The target is OmpR, a bacterial transcriptional regulatory protein from Pseudomonadota, known for controlling the expression of outer membrane porins. The site in question is a hydrophobic patch formed by two helices and the loops beside them, with charged residues around its rim.

The target sequence: MNPVSTSSRILVVDDHADIRDPLAAFLRRHDLEVLTAADAATARTLLRQHRIDLVVLDVMLPGEDGLSLCRHLAETSSTPVILLTAMASQEDRVAGLEIGADDYVTKPFDPRELVARIKGMLRRLSRAATGWHGRRYAFGDWTLDMARRELVDAGGEPVALSTSEFRLLGVLVERAGKVLSRDELLDLTRDGEVQNFDRSIDSQVSRLRKKLESDPRRPRLLKTSWGDGYVFTADVKPLPAAG

The starting design, a 74-residue minibinder with three helices: SSSSEPEAETPESMEKQREAQVILFNNIKTLRRKGKYVEYKDKIDEMVEAAGKVKPSQRAKLIEEFKAFLKEVQ

This is the structural model for those sequences.
Amino acid sequence: MNPVSTSSRILVVDDHADIRDPLAAFLRRHDLEVLTAADAATARTLLRQHRIDLVVLDVMLPGEDGLSLCRHLAETSSTPVILLTAMASQEDRVAGLEIGADDYVTKPFDPRELVARIKGMLRRLSRAATGWHGRRYAFGDWTLDMARRELVDAGGEPVALSTSEFRLLGVLVERAGKVLSRDELLDLTRDGEVQNFDRSIDSQVSRLRKKLESDPRRPRLLKTSWGDGYVFTADVKPLPAAG
Amino acid sequence: SSSSEPEAETPESMEKQREAQVILFNNIKTLRRKGKYVEYKDKIDEMVEAAGKVKPSQRAKLIEEFKAFLKEVQ
Repeated sequence: MNPVSTSSRILVVDDHADIRDPLAAFLRRHDLEVLTAADAATARTLLRQHRIDLVVLDVMLPGEDGLSLCRHLAETSSTPVILLTAMASQEDRVAGLEIGADDYVTKPFDPRELVARIKGMLRRLSRAATGWHGRRYAFGDWTLDMARRELVDAGGEPVALSTSEFRLLGVLVERAGKVLSRDELLDLTRDGEVQNFDRSIDSQVSRLRKKLESDPRRPRLLKTSWGDGYVFTADVKPLPAAG
Repeated sequence: SSSSEPEAETPESMEKQREAQVILFNNIKTLRRKGKYVEYKDKIDEMVEAAGKVKPSQRAKLIEEFKAFLKEVQ
């Protein structure tokens, strides 16, 4: 439904044209629409006048600073914010996220890293826009509710899954019957994940099987396919969204 | 060339902006370490807004207020 109508629109807020303008040009080469602002007042005006899908925001701006604008956006909208900051420690990252940022990138930064973070967040938003809320599935004796992060057995007992396990299961369930390569699974599951301690699809599949399969060594739902992929072979029935 | 402009930034006032941001982060980190962040979240939100919007010439005063708060919660 929403796959192709327009490019995602990024607002880049930085008062240094030597950073802002080359970054905007780089983002445009990666199929993004870009608006720019040199200060928070201009950024606020653009946010009122245009659909903006993500904000890249320098913490230091003349007049109103970027932390103030970031907190405002976190309180008043769902638009994700990536902060650009020289404050690089792990504890600084946590403090920035507490203020309301969705991610941050330390200066100096690699523009390729920033594009990857932007596109990952945009994929998460696209999934939410296509009905992540209320998506529910039945397969075998299981009921999966993606919005509630709930996997419930036939007896109504919840099984705890990590965020990455829910994402992997959702990708597999939505594509039941299709063999997905490890690269495809990695691409489909890493949107929105900031850190993934288990970067191997094989390890994620192994952990998921331990929770889903009565015998993980003889899987019946999540099978390895010849040639290095995985397939979800259960008969999956989508359930209606609540309401 | 303008007589009614908002207060202009100088290199010194931008450095005070950085300093205020560092002190804010130190407050957040201290409150998290002491298990008090949730209790003071509304206060921290007020401080973030105040530091971000204060006139450049008034940032030094606000920094001292943030330091006093940090001393009080330690």

All structures and binding effects described here are computed, and only experiments could confirm them.

In the starting model, the binder's first helix made most of the contacts. Its Phe25 sat among the target's Leu67, Met87, Ala95 and Ile99, while its Gln17 and Gln21 hydrogen bonded to the backbone of a target loop. Binder residues Lys29 and Arg32 formed salt bridges with the target's Asp92 and Glu98, respectively. The second helix lay alongside, resting Val48 on the target's Leu67, Arg71 and Ile99. Each trial was built on the running best and compared with it.

The first trial changed Gln21 to Tyr, Arg32 to Ser and Tyr37 to Val, and the modelled interaction got much weaker. Gln21 had hydrogen bonded to the target's Asp65 and the backbone of Val59, while Arg32 and Tyr37 had both engaged the target's Glu98. The variant could not be placed reliably on the target. Tyrosine cannot copy an amide's hydrogen bonds, and serine has neither the reach nor the charge of arginine, but the blame could not be assigned to any one change.

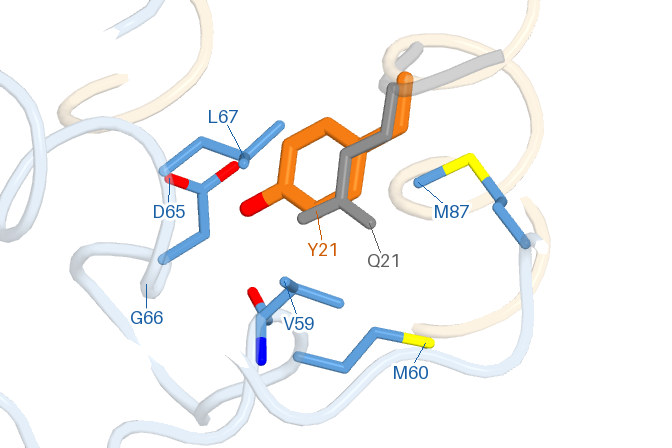
Gln21 to Tyr, with the old side chain in gray, the new one in orange and target residues, including Val59, Asp65 and Leu67, in blue. In every panel, a dashed line is a polar contact in that particular model; some don't hold up in repeat predictions, and the text doesn't count them.

Ala51 to Leu, in the second helix, made the modelled interaction stronger. Alanine had only grazed the target's Asp65, whereas the longer leucine lay against it. Elsewhere, the binder's Val38 met the target's Asp202, and its Asp42 formed a salt bridge with the target's Lys210. The binder's Lys53 left the target's Glu64 and the like-charged Arg44, and its Gly52 lost a hydrogen bond to the backbone of Asp65. The gain may therefore reflect a resettling of the helix as well as better local packing. Leu51 was carried forward.

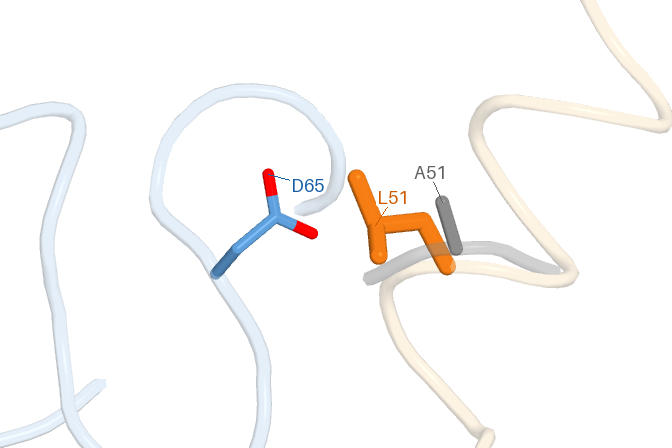
Ala51 to Leu beside the target's Asp65.

Next came Gln17 to Lys in the first helix, which weakened the modelled interaction. Lysine kept the glutamine's contacts with the target's Met60, Leu61 and Asp65, and even added a hydrogen bond to the backbone of Gly63. However, the binder's Gln21 lost its packing against the target's Val59. The extra bond perhaps did not repay the cost of disturbing a neighbor and drawing a charge out of water, and Gln17 stayed.

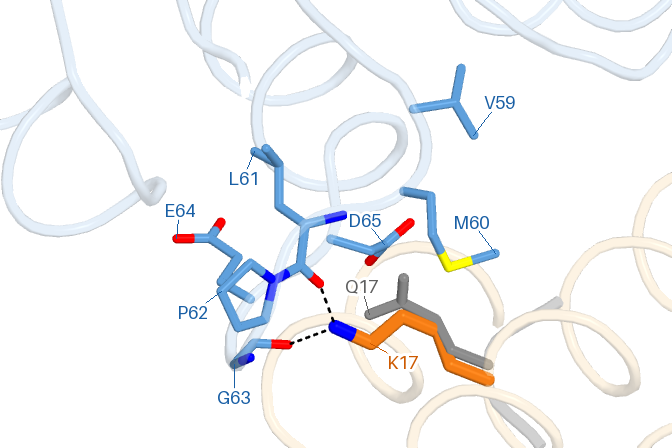
Gln17 to Lys along the target loop from Val59 to Asp65.

When Leu51 was changed to Phe, the modelled interaction became far weaker. Leucine had rested on the target's Asp65, but the phenylalanine variant had no dependable pose. Together with the alanine result, this suggests a space that suits a medium-sized aliphatic side chain and is awkward for a broad, rigid ring.

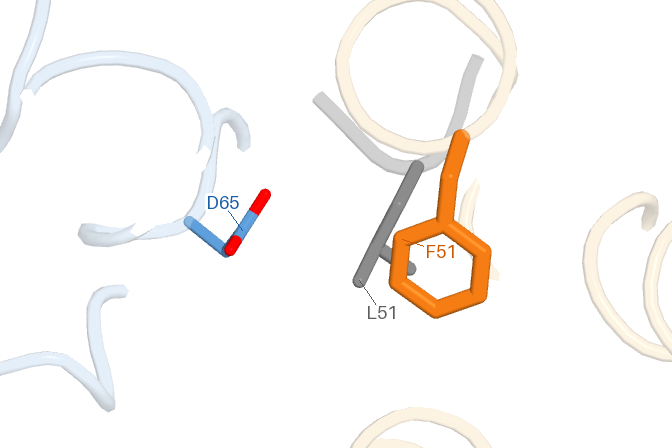
Leu51 to Phe next to the target's Asp65.

Val48 to Leu, one turn away, left the modelled interaction much weaker. In the running best, valine touched the target's Leu67, Ser68 and Arg71. With leucine, the binder's placement was too uncertain to read contacts from. Both residues are hydrophobic, so shape is the likelier cause: leucine branches one carbon farther from the backbone and carries its bulk in a different place.

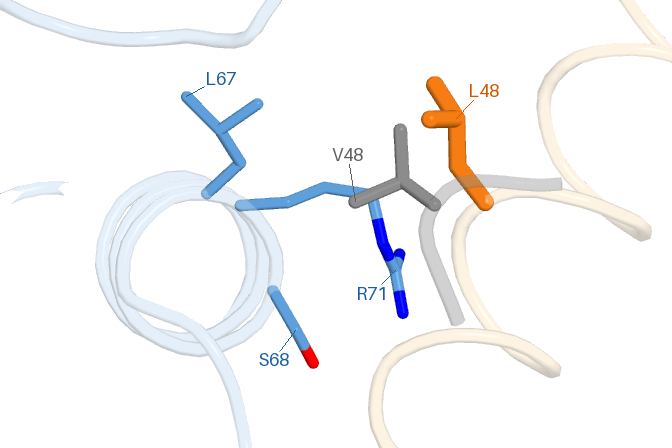
Val48 to Leu with the target's Leu67, Ser68 and Arg71.

In the binder's third helix, changing Arg59 to Met weakened the modelled interaction sharply. Arginine had hydrogen bonded to the backbone of the target's Gly63. Methionine has no side-chain donor and made no lasting contact. The binder's Gln17 and Gly52 also lost contacts with the target's Asp65, although its Gln21 gained one, so the arginine probably helped hold this loop against the binder.

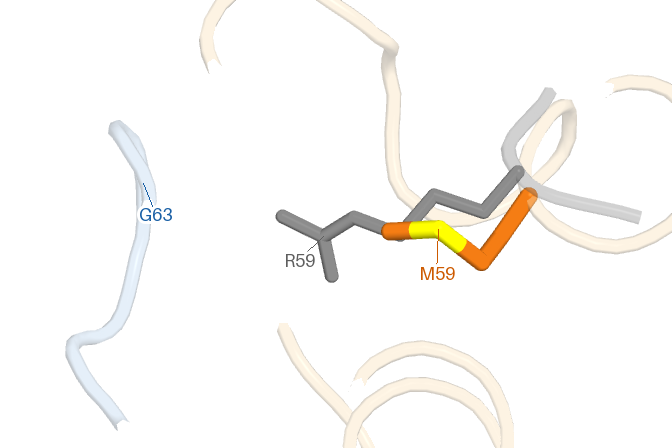
Arg59 to Met near the target's Gly63.

Ile28 to Val left the modelled interaction about the same. From the first helix, isoleucine had reached the target's Ala95, Glu98 and Ile99, while valine, one carbon smaller, reached only Ala95. The binder's Gln17 also slipped off the target's Met60. A smaller hydrophobic contact appeared sufficient here, but it offered no advantage, and the running best kept Ile28.

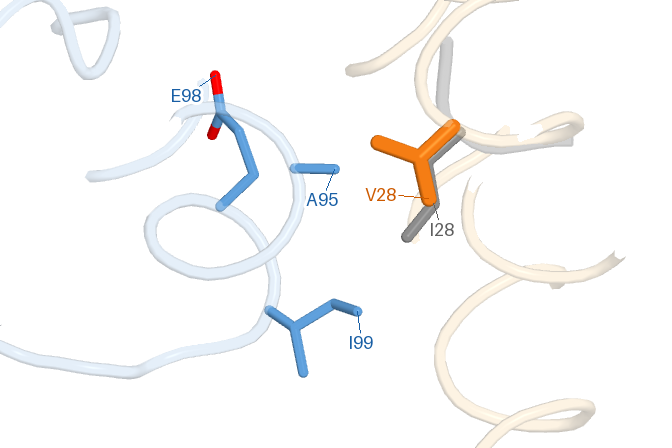
Ile28 to Val facing the target's Ala95, Glu98 and Ile99.

The following trial changed Val48 to Ile, and the modelled interaction grew stronger. Isoleucine kept the contacts with the target's Ser68 and Arg71 and traded Leu67 for Ile99. It shares valine's branch next to the backbone and adds one carbon, which plausibly extended its reach while preserving a fit that its isomer leucine could not make. Ile48 joined Leu51 in the running best.

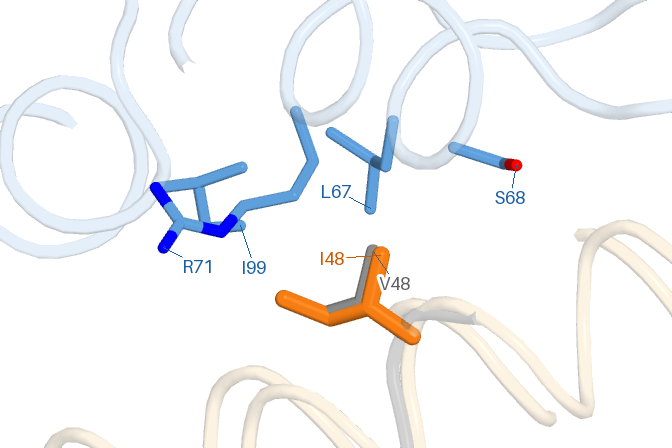
Val48 to Ile among the target's Leu67, Ser68, Arg71 and Ile99.

Three changes in the first helix, Met14 to Gln, Val22 to Ala and Arg32 to Gln, together made the modelled interaction far weaker. Met14 had lain against the target's Met60 and Pro62, Val22 had just brushed its Met87, and Arg32 had touched its Val94 and paired with its Glu98. No trustworthy pose emerged. Losing hydrophobic surface, a salt bridge or both could account for this, and the trial did not separate them.

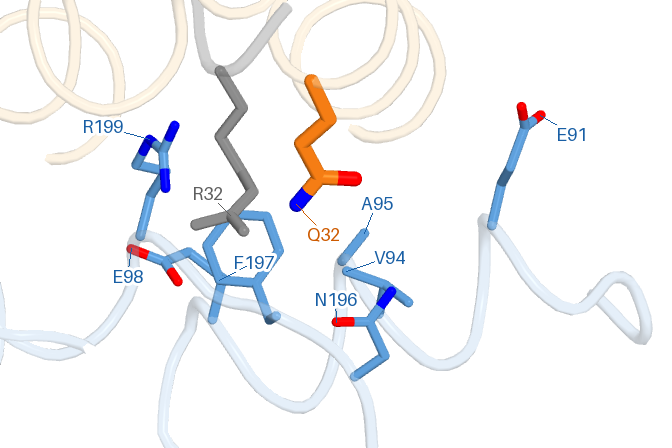
Arg32 to Gln with nearby target residues, including Glu91, Val94, Ala95 and Glu98.

Gln17 to Lys was then tried with Ile48 in place, and the modelled interaction got much weaker. Lysine again added the bond to the target's Gly63, and the binder's Gln21 again lost its packing against the target's Val59. This time the binder's Gly52 also lost a hydrogen bond to the target's Asp65. In both backgrounds, the neutral amide seemed to suit the surrounding network better.

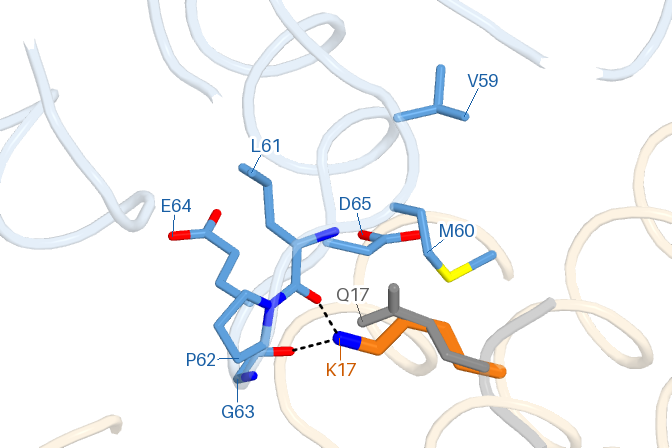
Gln17 to Lys beside the target's Met60, Leu61, Gly63 and Asp65.

Changing Lys41 to Met in the second helix greatly weakened the modelled interaction. Lysine had lain against the target's Arg207, putting two positive charges close together, so a neutral side chain of similar length might have been expected to help. Yet the variant could not be positioned with confidence, and the old contacts do not explain why.

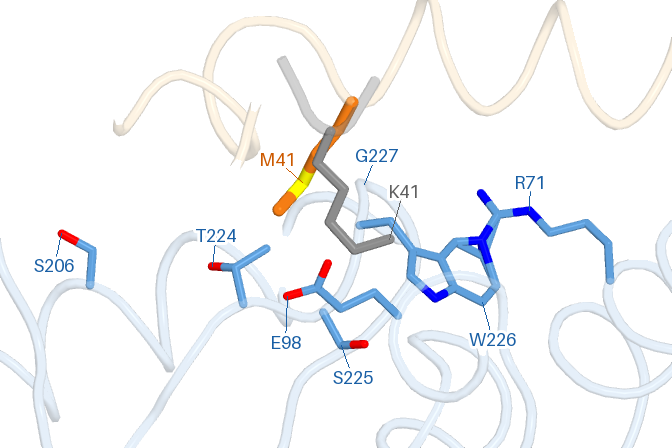
Lys41 to Met with target residues including Arg71, Glu98, Ser206 and Trp226.

With Ile28 changed to Ser, the modelled interaction was far weaker. Isoleucine had covered the target's Ala95 and Ile99, and the serine variant found no convincing placement. Since valine had been tolerated, this position seemed able to spare a carbon but not its hydrophobic character. A small hydroxyl side chain is a poor cover for a nonpolar surface.

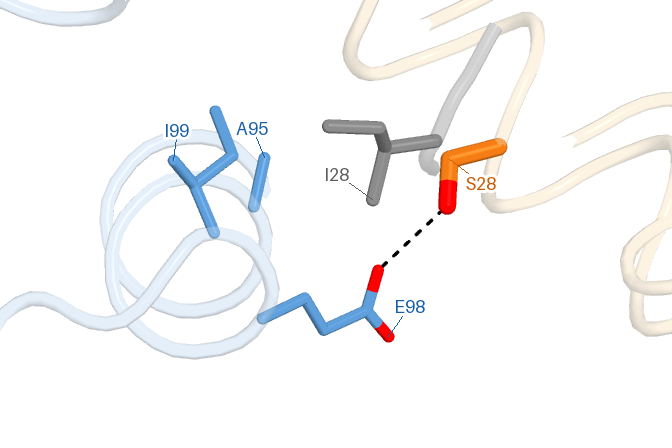
Ile28 to Ser opposite the target's Ala95, Glu98 and Ile99.

Val73 to Ile, at the end of the third helix, gave a much weaker modelled interaction. Valine had made no consistent contact with the target, and the variant's pose was uncertain. An effect on the binder's own packing is possible, but the interface offers no explanation.

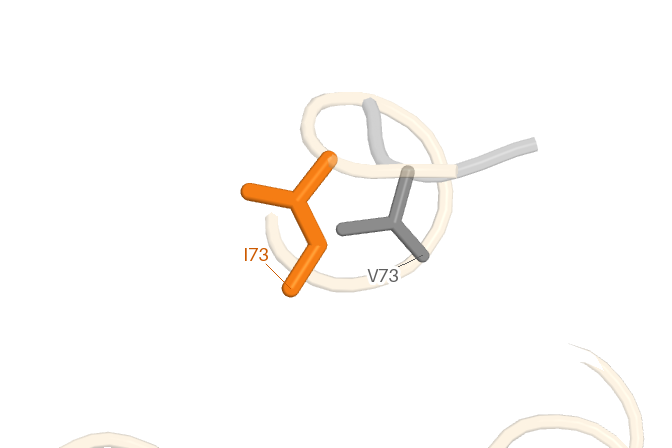
Val73 to Ile, with no target residue close enough to be drawn.

The next trial combined Ala20 to Leu, Lys41 to Met and Val73 to Ile, and the modelled interaction got stronger. Met41 settled against the target's Ser203, Ser206 and Arg207. The binder's Asp45 gained a salt bridge with that same arginine and its Val38 reached Ser203, while its Arg32 lost packing against the target's Glu98 but kept the salt bridge. Positions 20 and 73 had no regular contact with the target before or after.

Removing the positive charge beside Arg207 makes chemical sense, but it cannot be the whole story, because Met41 and Ile73 had each done badly alone. Leu20 may have altered how the binder's helices sat together, though it was never tested by itself. The credit belongs to the combination, and all three changes were carried forward.

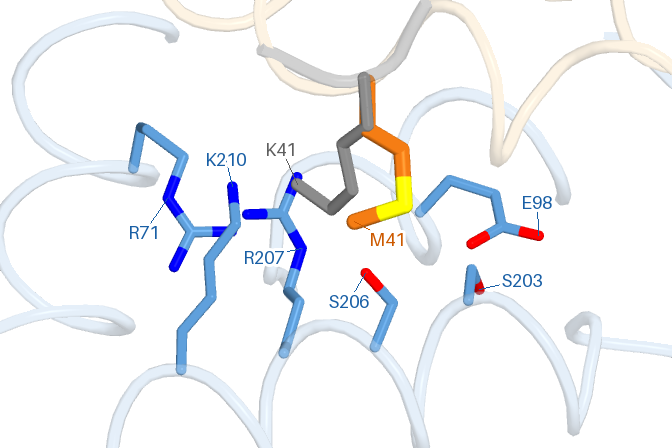
Lys41 to Met with target residues including Ser203, Ser206, Arg207 and Lys210.

Glu9 to Tyr, in the loop before the first helix, made little difference to the modelled interaction. Tyrosine still lay against the target's Pro62 but lost the hydrogen bond to Gly63, as did the binder's Arg59. Among other shifts, the binder's Gln17 gained a hydrogen bond to the target's Asp65, and its Leu51 reached the target's Leu67. Gains and losses may have cancelled, and Glu9 was retained.

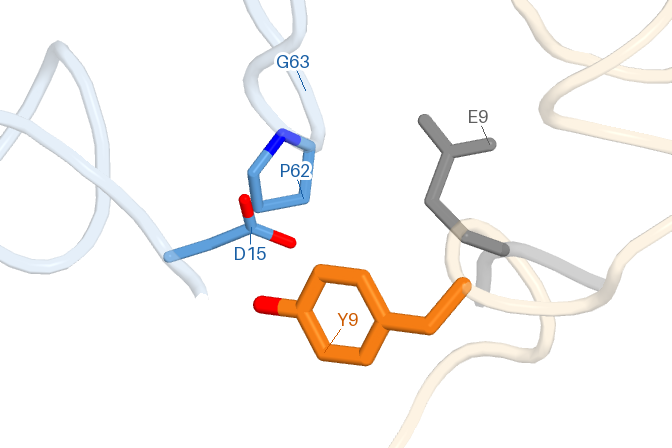
Glu9 to Tyr near the target's Asp15, Pro62 and Gly63.

Changing Ile48 back to Val made the modelled interaction much weaker. Isoleucine had spanned the target's Ser68, Arg71 and Ile99, and without it the binder had no reliable pose. This agreed with the earlier preference for isoleucine, although the contacts do not explain so large a loss from a residue that earlier designs had accommodated.

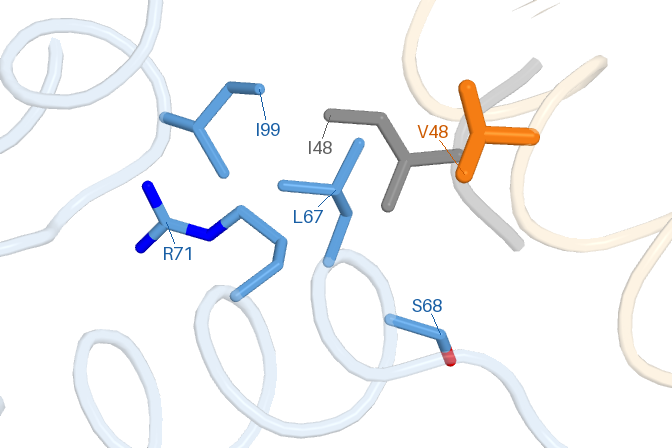
Ile48 to Val with the target's Leu67, Ser68, Arg71 and Ile99.

The best design overall carried Ala20 to Leu, Lys41 to Met, Val48 to Ile, Ala51 to Leu and Val73 to Ile. Its modelled interaction was far stronger than that of the starting design, and its interface was predicted with confidence.

The final sequence: SSSSEPEAETPESMEKQRELQVILFNNIKTLRRKGKYVEYMDKIDEMIEALGKVKPSQRAKLIEEFKAFLKEIQ

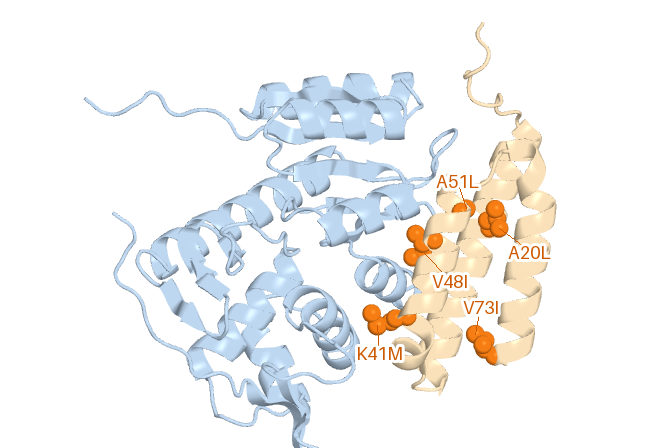
The final complex, with the target in pale blue, the binder in pale orange and the side chains that differ from the start as orange spheres.

For this target, the predictions favor a hydrophobic center with carefully matched shapes. The binder's Phe25, which was never varied, fills the patch around the target's Leu67, Met87 and Ile99. Beside it, binder position 28 favors isoleucine or valine, position 48 isoleucine and position 51 leucine. The target loop from Val59 to Asp65 is best met by hydrogen bond donors, supplied by the binder's Gln17, Gln21 and Arg59, while binder position 9 appears more forgiving.

Around the rim, the favored design matches charges. Its Lys29, Arg32 and Arg33 face the target's Asp92, Glu98 and Glu91, and its Asp42 and Asp45 face the target's Lys210 and Arg207, though none of these pairs was tested in isolation. A neutral Met41 was favored only in the company of Leu20 and Ile73. On the binder, the predictions argue against serine at 28, leucine or a return to valine at 48, phenylalanine at 51, lysine at 17 and losing the hydrogen bond donor at 59.